# Redesigning an antibody Fv against a host attachment protein

The target is the host attachment protein of a Hyphomicrobiaceae bacterium, or possibly one domain of it.

Target sequence: MKLGANMWIAVLDGAKGLVLVNEGTALEPRLVVRQSFSQDNPPTREQGSDRPGRMNDAVGRHKSSMEAPDLHQRAEDEFVSGIVGELEGAAAKGAFDKIVLVAPPVALGTIRKEIGRALQDKIVKEIAADYVKLPVSEIGKAVERALEG

Starting Fv, numbered sequentially along each chain: VH: EVQLQESGPSLVKPSQTLSLTCSVTGDLVFNNPWSWIRKFPGNKLEYMGYIGFLGGTYYHPSLKSRISITRDTSKNQHYLQLSSVTTEDTATYYCANGYLSYWGEGTLVTVSA VL: DIVLTQSPATLSVTPGDSVSLSCRASQSVDFKLHWYQQKSHESPRLLIKYIALPESGIPSRFSGSGSGTDFTLSINSVETEDFGMYFCQQGQSKPFTFGGGTKLEIK

In silico complex, binder last:
């Protein structure tokens, strides 16, 4: 299968994402950013300034229902779930016919748990990688290779 | 730095349509879901609805017949329309991103004859 | 709809006191419980997201805890700038809802 005209590529991780569309042809692809996404994650400086080292050292610290690292991961999973919900709605409305998903293994796991039929029926390939920071051209090459095999 | 600013009329007559604009600087309307929230007299907050990354909308069920949230990426703005207003719609209206981490300054709208 | 009940309605304290603000949900909101501060004549400000994750730039004296239906915002050594309204908000079930607020005021 080739990277066809009007095919969508969703590239995401727990903090950022892109939707690319091929506005060219299969022989001469032209990937355009249709959408980008981000969420606010605590910066390393902020983590350090409010790091609960005191909380870990304090006698009588009570365990919350979740430790801070677990909550951070769940917040990332929630971001991925939100994007999947948006893609599901777009698929149901016929915004695209075919889509490639590119996400790290953890995010793909979240996608598989949340995905509905409308989106599932239109996924032509899943690529287990974090390509959010790559140039669009490199994403395009990786998707073309994956579609050929 | 992201800044949100509401604009529109401060006084609206009953049965008219309330129309508000949220202007975004320091980020793109394209990059976020966008929400509207209102605060009634007496400090009661109500989440009104949002427009998502790909243009899908959600509206509070009590408002669903009267509310519209839209966006214009070329103007870097998103909008609230609330039709058939009554005095019970008197509130301070805020725009925010969908994660409620950035809020506008708020605009008081009074619905009065 | 999920009702969030905040208590106390008003909390009068002296700067330097440590306080806890309660938020109880009528049904589980899992981990999707968030806290906001609103000072007089200002917009709400996100303090703590997902029970216990501080927003960027929030002083370390603010912390959150809880699970399921019972949540607490703690302020260790209240400063004069902390007086105002505090709201909890749930993102688990639509419609998303806010608590009625706790007013933190100077004694």
């Amino acid at each position: 299968m080739k990277l066809g005209a009007n095919m969508w590529i969703a590239v995401l991780d727990g903090a950022k994402g892109l939707v690319l569309v091929n506005e060219g042809t299969a022989l001469e692809p032209r990937l355009v950013v249709r959408q980008s996404f981000s969420q606010d994650n605590p910066p390393t400086r902020e983590q350090g300034s409010d790091r609960p080292g005191r909380m870990n050292d304090a006698v009588g610290r009570h365990k919350s229902s979740m430790e801070a690292p677990d909550l951070h991961q769940r917040a990332e999973d929630e971001f991925v779930s939100g994007i999947v919900g948006e893609l599901e709605g777009a698929a149901a409305k016929g915004a695209f016919d075919k889509i490639v998903l590119v996400a790290p293994p953890v995010a793909l796991g979240t996608i598989r748990k949340e995905i509905g039929r409308a989106l599932q029926d239109k996924i032509v390939k899943e690529i287990a990688a974090d390509y959010v920071k790559l140039p669009v051209s490199e994403i395009g090459k990786a998707v073309e290779r994956a579609l050929e095999g | 730095e992201v800044q949100l600013q509401e604009s529109g009329p401060s006084l609206v007559k009953p049965s008219q349509t309330l129309s508000l604009t949220c202007s975004v600087t320091g980020d793109l309307v394209f990059n976020n879901p966008w929400s509207w929230i209102r605060k009634f007299p007496g400090n009661k907050l109500e989440y009104m609805g949002y427009i998502g990354f790909l243009g899908g909308t959600y509206y509070h069920p009590s408002l669903k017949s009267r509310i519209s949230i839209t966006r214009d990426t070329s103007k870097n703005q998103h909008y609230l329309q609330l039709s058939s207003v009554t005095t019970e719609d008197t509130a301070t209206y805020y725009c925010a991103n969908g994660y409620l981490s950035y809020w506008g300054e708020g605009t008081l709208v009074t619905v009065s004859a | 709809d999920i009702v969030l009940t905040q208590s106390p309605a008003t909390l009068s304290v002296t700067p330097g006191d440590s306080v806890s603000l309660s938020c109880r949900a009528s049904q589980s909101v899992d981990f999707k419980l968030h806290w906001y501060q609103q000072k007089s004549h200002e917009s709400p400000r996100l303090l703590i997201k997902y029970i216990a994750l501080p927003e960027s730039g929030i002083p370390s004296r603010f912390s959150g805890s809880g699970s399921g239906t019972d949540f607490t915002l703690s302020i260790n050594s209240v400063e004069t700038e902390d007086f105002g309204m505090y709201f909890c908000q749930q993102g688990q079930s639509k419609p998303f809802t806010f608590g009625g607020g706790t007013k933190l005021e100077i004694k």

All structures and binding effects here are computed rather than measured, and may be mistaken.

## 1. Heavy-chain Tyr99, light-chain Leu53 and Ser56

The first candidate changes heavy-chain tyrosine 99 to leucine, light-chain leucine 53 to arginine and light-chain serine 56 to aspartate. The tyrosine rests against target Gln39 and Phe79, the leucine meets Leu71, and the serine grazes Asp40.

Predicted binding is much weaker, so the starting Fv remains the working design. Arg53 hydrogen-bonds to target Asn41 and the Pro42 backbone, but Leu99 loses Phe79 and Asp56 brings negative charge near Asp40. Lost packing and repulsion may both contribute.

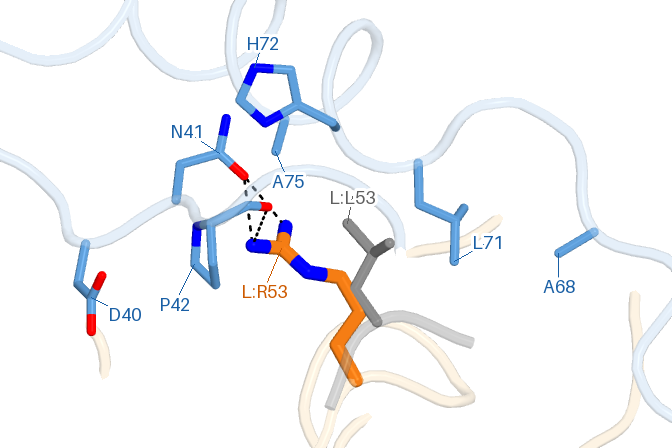
Light-chain leucine 53 (gray) to arginine (orange), with target Asn41, Pro42 and Leu71 in blue. Only one of the repeated predictions is pictured each time, with dashes for its possible hydrogen bonds; a bond that most other predictions lack is treated as absent in the text.

## 2. Heavy-chain Asn31, Leu54 and Gly56

Three heavy-chain substitutions come together: asparagine 31 to leucine, leucine 54 to isoleucine and glycine 56 to aspartate. Asn31 hydrogen-bonds to target Ser36, Leu54 contacts target Trp8, Gln35, Glu86 and Leu87, and Gly56 skims target Glu86 and Lys93.

Predicted binding is essentially unchanged, and none is kept. The Ser36 bond disappears and Asp56 approaches the like-charged target Glu86, while Ile54 moves onto target Gly89, Ala90 and Lys93. New packing in the shifted pose may offset the losses.

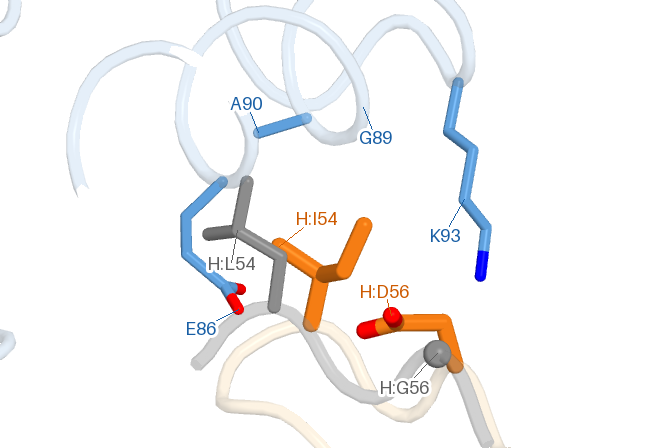
Heavy-chain leucine 54 to isoleucine and glycine 56 to aspartate near target Glu86 and Lys93, with the old binder overlaid on the new pose.

## 3. Light-chain Tyr50

This candidate changes light-chain tyrosine 50 to glutamine in CDR-L2. The ring lies against Ala75 and Glu78 on a target helix.

Predicted binding is greatly reduced, and tyrosine stays. The complex cannot be modelled reliably, so the new contacts are unknown. Glutamine probably cannot replace the ring's broad surface.

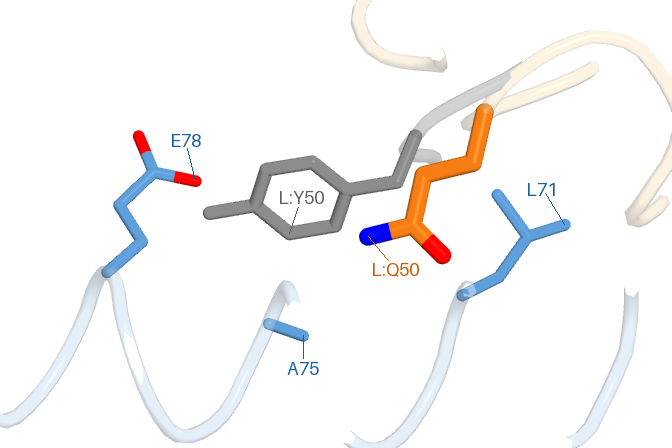
Light-chain tyrosine 50 to glutamine, with target Leu71, Ala75 and Glu78.

## 4. Heavy-chain Phe53

Changing heavy-chain phenylalanine 53 to tyrosine adds a hydroxyl to a CDR-H2 ring that contacts target Gln35, Phe37 and Glu86.

Predicted binding is stronger, and this becomes the working design. Tyr53 keeps those neighbours, reaches target Ile83 and hydrogen-bonds to the Ser38 backbone, although a backbone bond to Gln35 goes. The hydroxyl likely adds a polar anchor while preserving aromatic packing.

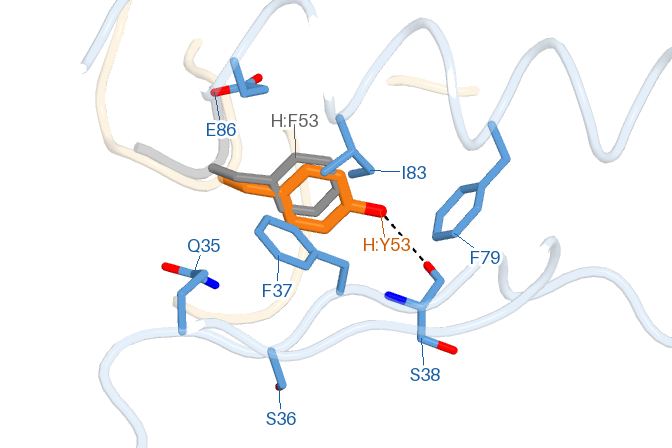
Heavy-chain phenylalanine 53 to tyrosine, with target Phe37, Ser38, Ile83 and Glu86.

## 5. Light-chain Leu53

Next is light-chain leucine 53 to isoleucine, at a CDR-L2 position that now touches target Leu71 and His72.

With predicted binding about the same, leucine is retained. Isoleucine meets the same residues, suggesting that either hydrophobic shape suits this patch.

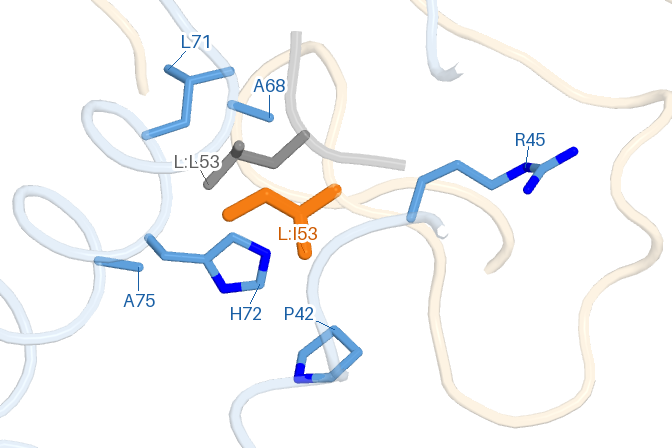
Light-chain leucine 53 to isoleucine, with target Pro42, Leu71 and His72.

## 6. Light-chain Leu53

Changing light-chain leucine 53 to glutamine puts an amide where the leucine meets target Leu71 and His72.

Predicted binding is far weaker, and the candidate is dropped. Gln53 still touches target Leu71 and hydrogen-bonds to its backbone, but loses His72. The bond apparently does not repay the lost packing and the cost of stripping water from an amide.

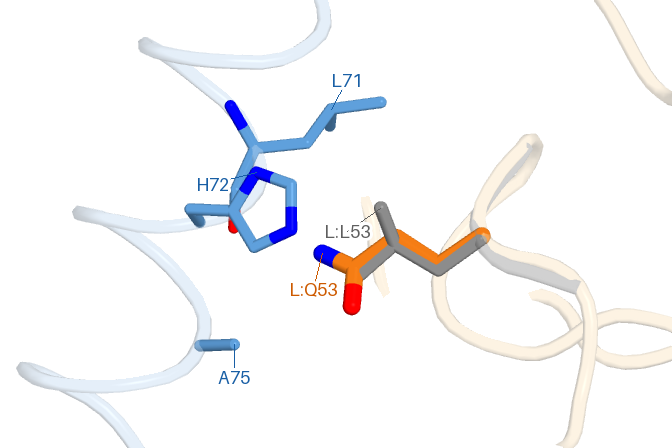
Light-chain leucine 53 to glutamine near target Leu71 and His72, with the old binder overlaid on the new pose.

## 7. Heavy-chain Tyr53 and Tyr99, light-chain Phe31

This candidate combines heavy-chain tyrosine 53 to lysine, heavy-chain tyrosine 99 to methionine and light-chain phenylalanine 31 to glutamine. Tyr53 spans the target's Phe37 strand and Glu86 helix, Tyr99 now only brushes target Ser38 and Phe79, and Phe31 leans on target Arg74.

Predicted binding is sharply reduced, and all three are discarded. No dependable pose emerges. Removing three rings plausibly costs too much packing, but their separate effects are unknown.

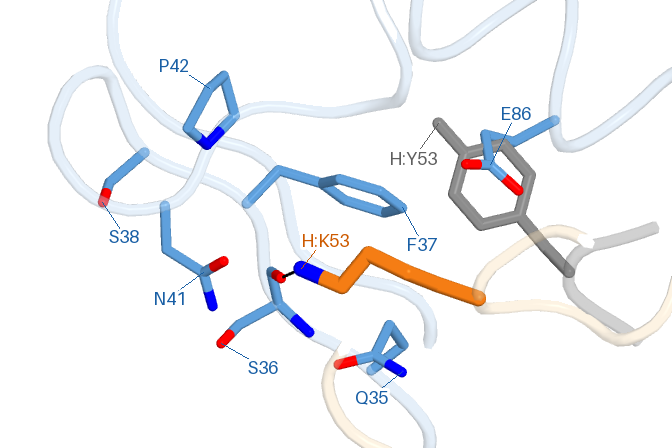
Heavy-chain tyrosine 53 to lysine, with target Gln35, Phe37 and Glu86.

## 8. Light-chain Leu53

The substitution light-chain leucine 53 to threonine offers a smaller, more polar side chain at the contact with target Leu71 and His72.

Leucine stays, because predicted binding is much weaker. The Fv adopts a different pose in which Thr53 has no lasting target contact. As with glutamine, too little hydrophobic surface is a likely cause.

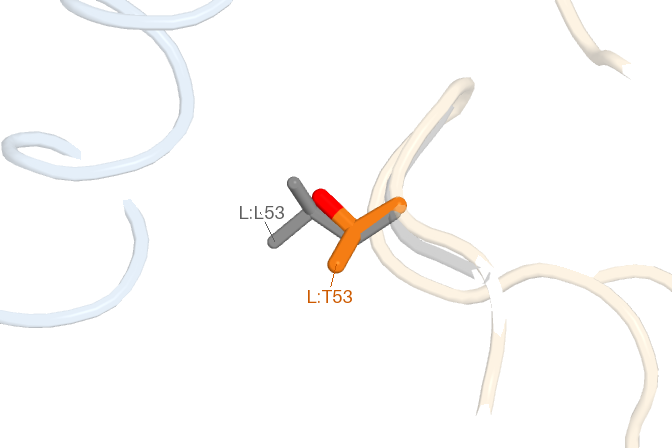
Light-chain leucine 53 to threonine, with the old binder overlaid on the new pose and no target residue near enough to draw.

## 9. Heavy-chain Tyr53

Here the change is heavy-chain tyrosine 53 to proline. The tyrosine contacts target Gln35, Phe37, Ile83 and Glu86 and bonds to the Ser38 backbone.

Predicted binding is reduced, so tyrosine remains. Proline keeps only the packing against target Phe37 and Glu86. It is probably too short to fill the site and may also constrain the loop.

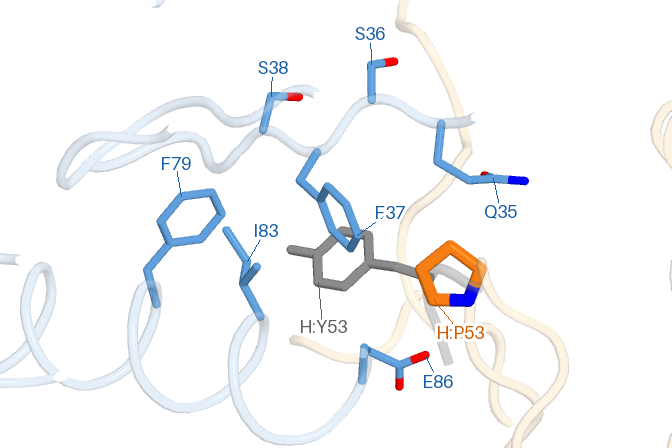
Heavy-chain tyrosine 53 to proline, with target Phe37, Ser38 and Glu86.

## 10. Heavy-chain Leu54

This candidate changes heavy-chain leucine 54 to glutamine. The leucine nestles against target Gln35, Glu86 and Leu87, and its backbone hydrogen-bonds to Glu86.

Predicted binding is weaker, leaving the working design as it is. The Fv sits differently, and Gln54 makes only glancing contacts, none with target Leu87. The position seems to prefer a hydrophobic residue, consistent with isoleucine being tolerated in candidate 2.

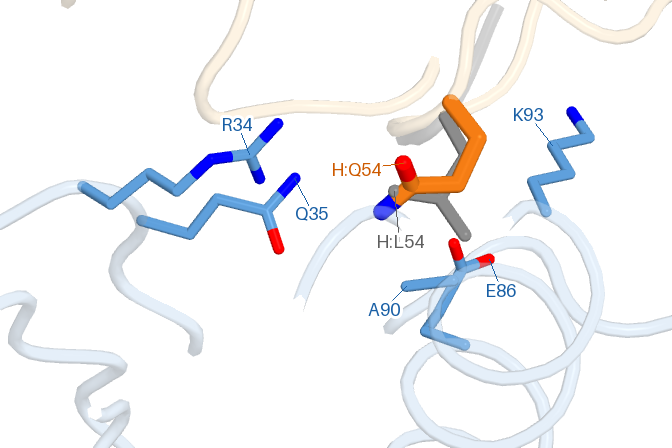
Heavy-chain leucine 54 to glutamine near target Gln35, Glu86 and Ala90, with the old binder overlaid on the new pose.

## 11. Heavy-chain Tyr53 and Tyr99, light-chain Tyr50

The substitutions are heavy-chain tyrosine 53 to asparagine, heavy-chain tyrosine 99 to phenylalanine and light-chain tyrosine 50 to isoleucine. On the target, these rings respectively bridge Phe37 and Glu86, graze Ser38 and Phe79, and cover Ala75 and Glu78.

Predicted binding is greatly reduced, and none carries forward. The Fv's placement is too uncertain to assign contacts. Earlier single substitutions make heavy-chain 53 and light-chain 50 the likelier causes, though neither is isolated here.

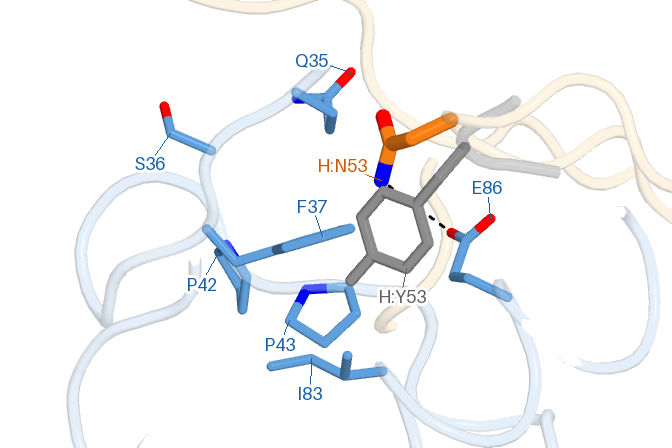
Heavy-chain tyrosine 53 to asparagine, with target Phe37, Ile83 and Glu86.

## 12. Heavy-chain Tyr50

Changing heavy-chain tyrosine 50 to phenylalanine removes a hydroxyl from a CDR-H2 residue with no persistent target contact.

Predicted binding is effectively unchanged, and tyrosine is kept. Phenylalanine does not engage the target either, so the hydroxyl appears to matter little.

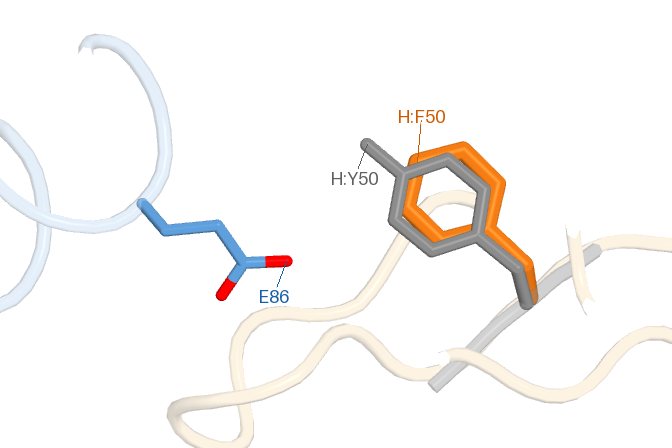
Heavy-chain tyrosine 50 to phenylalanine, with target Glu86.

## 13. Light-chain Pro54

This candidate changes light-chain proline 54 to tyrosine, at a CDR-L2 position with no persistent target contact.

Predicted binding is improved, and the substitution joins the working design. In a shifted pose, the tyrosine lies against target Arg54 and hydrogen-bonds to it. An aromatic ring suits arginine's flat, positively charged group, and removing proline may also free the loop.

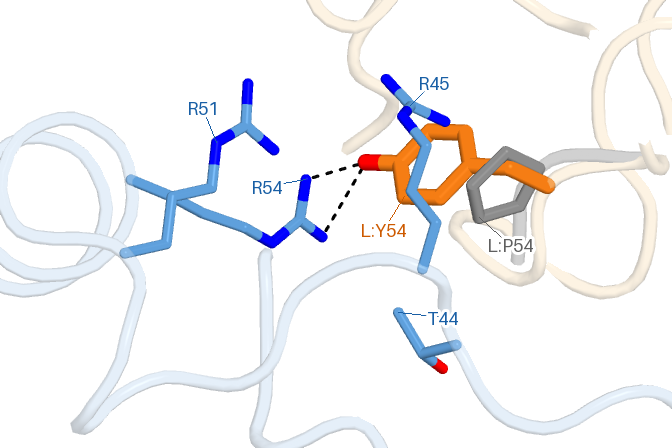
Light-chain proline 54 to tyrosine near target Arg45 and Arg54, with the old binder overlaid on the new pose.

## 14. Heavy-chain Phe30, light-chain Leu53 and Glu55

Heavy-chain phenylalanine 30 to leucine is combined with light-chain leucine 53 to isoleucine and light-chain glutamate 55 to asparagine. Phe30 contacts target Arg34 and Gln35, Leu53 meets target Leu71 and His72, and Glu55 has no stable partner.

Predicted binding is stronger, and all three are kept. Leu30 retains target Gln35 but loses Arg34, Ile53 adds target Pro42, and Asn55 remains unengaged. Heavy-chain Tyr99 also settles back against target Phe79. The added packing may help, as may removing a charge that began near target Asp40. No single substitution can be credited, and isoleucine alone was neutral in candidate 5.

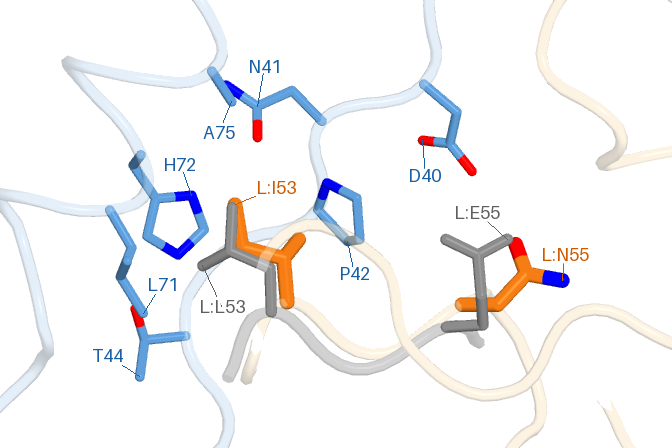
Light-chain leucine 53 to isoleucine and glutamate 55 to asparagine, with target Asp40, Pro42, Leu71 and His72.

## The resulting design and what the target favors

Candidate 14 is the best overall, with much stronger predicted binding than the start and a confidently modelled interface. It carries heavy-chain Leu30 and Tyr53 and light-chain Ile53, Tyr54 and Asn55.

Final Fv: VH: EVQLQESGPSLVKPSQTLSLTCSVTGDLVLNNPWSWIRKFPGNKLEYMGYIGYLGGTYYHPSLKSRISITRDTSKNQHYLQLSSVTTEDTATYYCANGYLSYWGEGTLVTVSA VL: DIVLTQSPATLSVTPGDSVSLSCRASQSVDFKLHWYQQKSHESPRLLIKYIAIYNSGIPSRFSGSGSGTDFTLSINSVETEDFGMYFCQQGQSKPFTFGGGTKLEIK

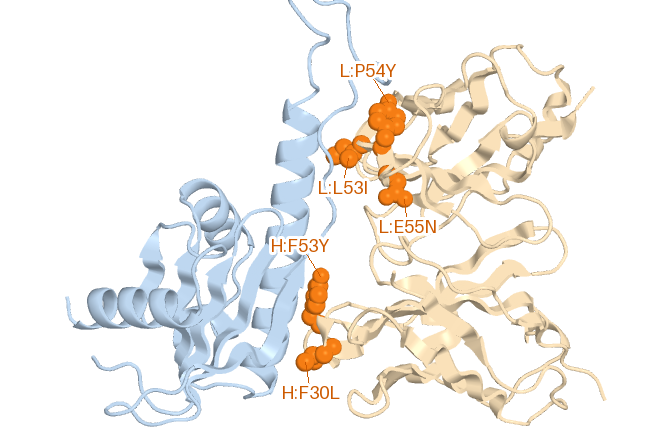
The final complex, with the target pale blue, the binder pale orange and side chains that differ from the start as orange spheres.

In the heavy chain, the predictions favor tyrosine at 53, bridging the target's strand and helix while bonding to the Ser38 backbone, and a hydrophobic residue at 54. Asn31 and the Leu30 backbone add hydrogen bonds to that strand, while Tyr99 covers target Gln39 and Phe79.

In the light chain, they favor tyrosine at 50, leucine or isoleucine at 53 and tyrosine at 54. In the final model Tyr54 rests on target Arg45 rather than Arg54, so its partner is uncertain. Arg45 also bonds to the backbones of light-chain Ile58, Pro59 and Phe62. Light-chain Asp30 and Lys32 form salt bridges with target Arg74 and Glu78, though neither is tested by substitution.

The predictions argue against losing the rings at heavy-chain 53 and light-chain 50, against polar residues at light-chain 53 or heavy-chain 54 and, more tentatively, against negative charge near target Asp40. New hydrogen bonds appear useful here when the packing around them is preserved.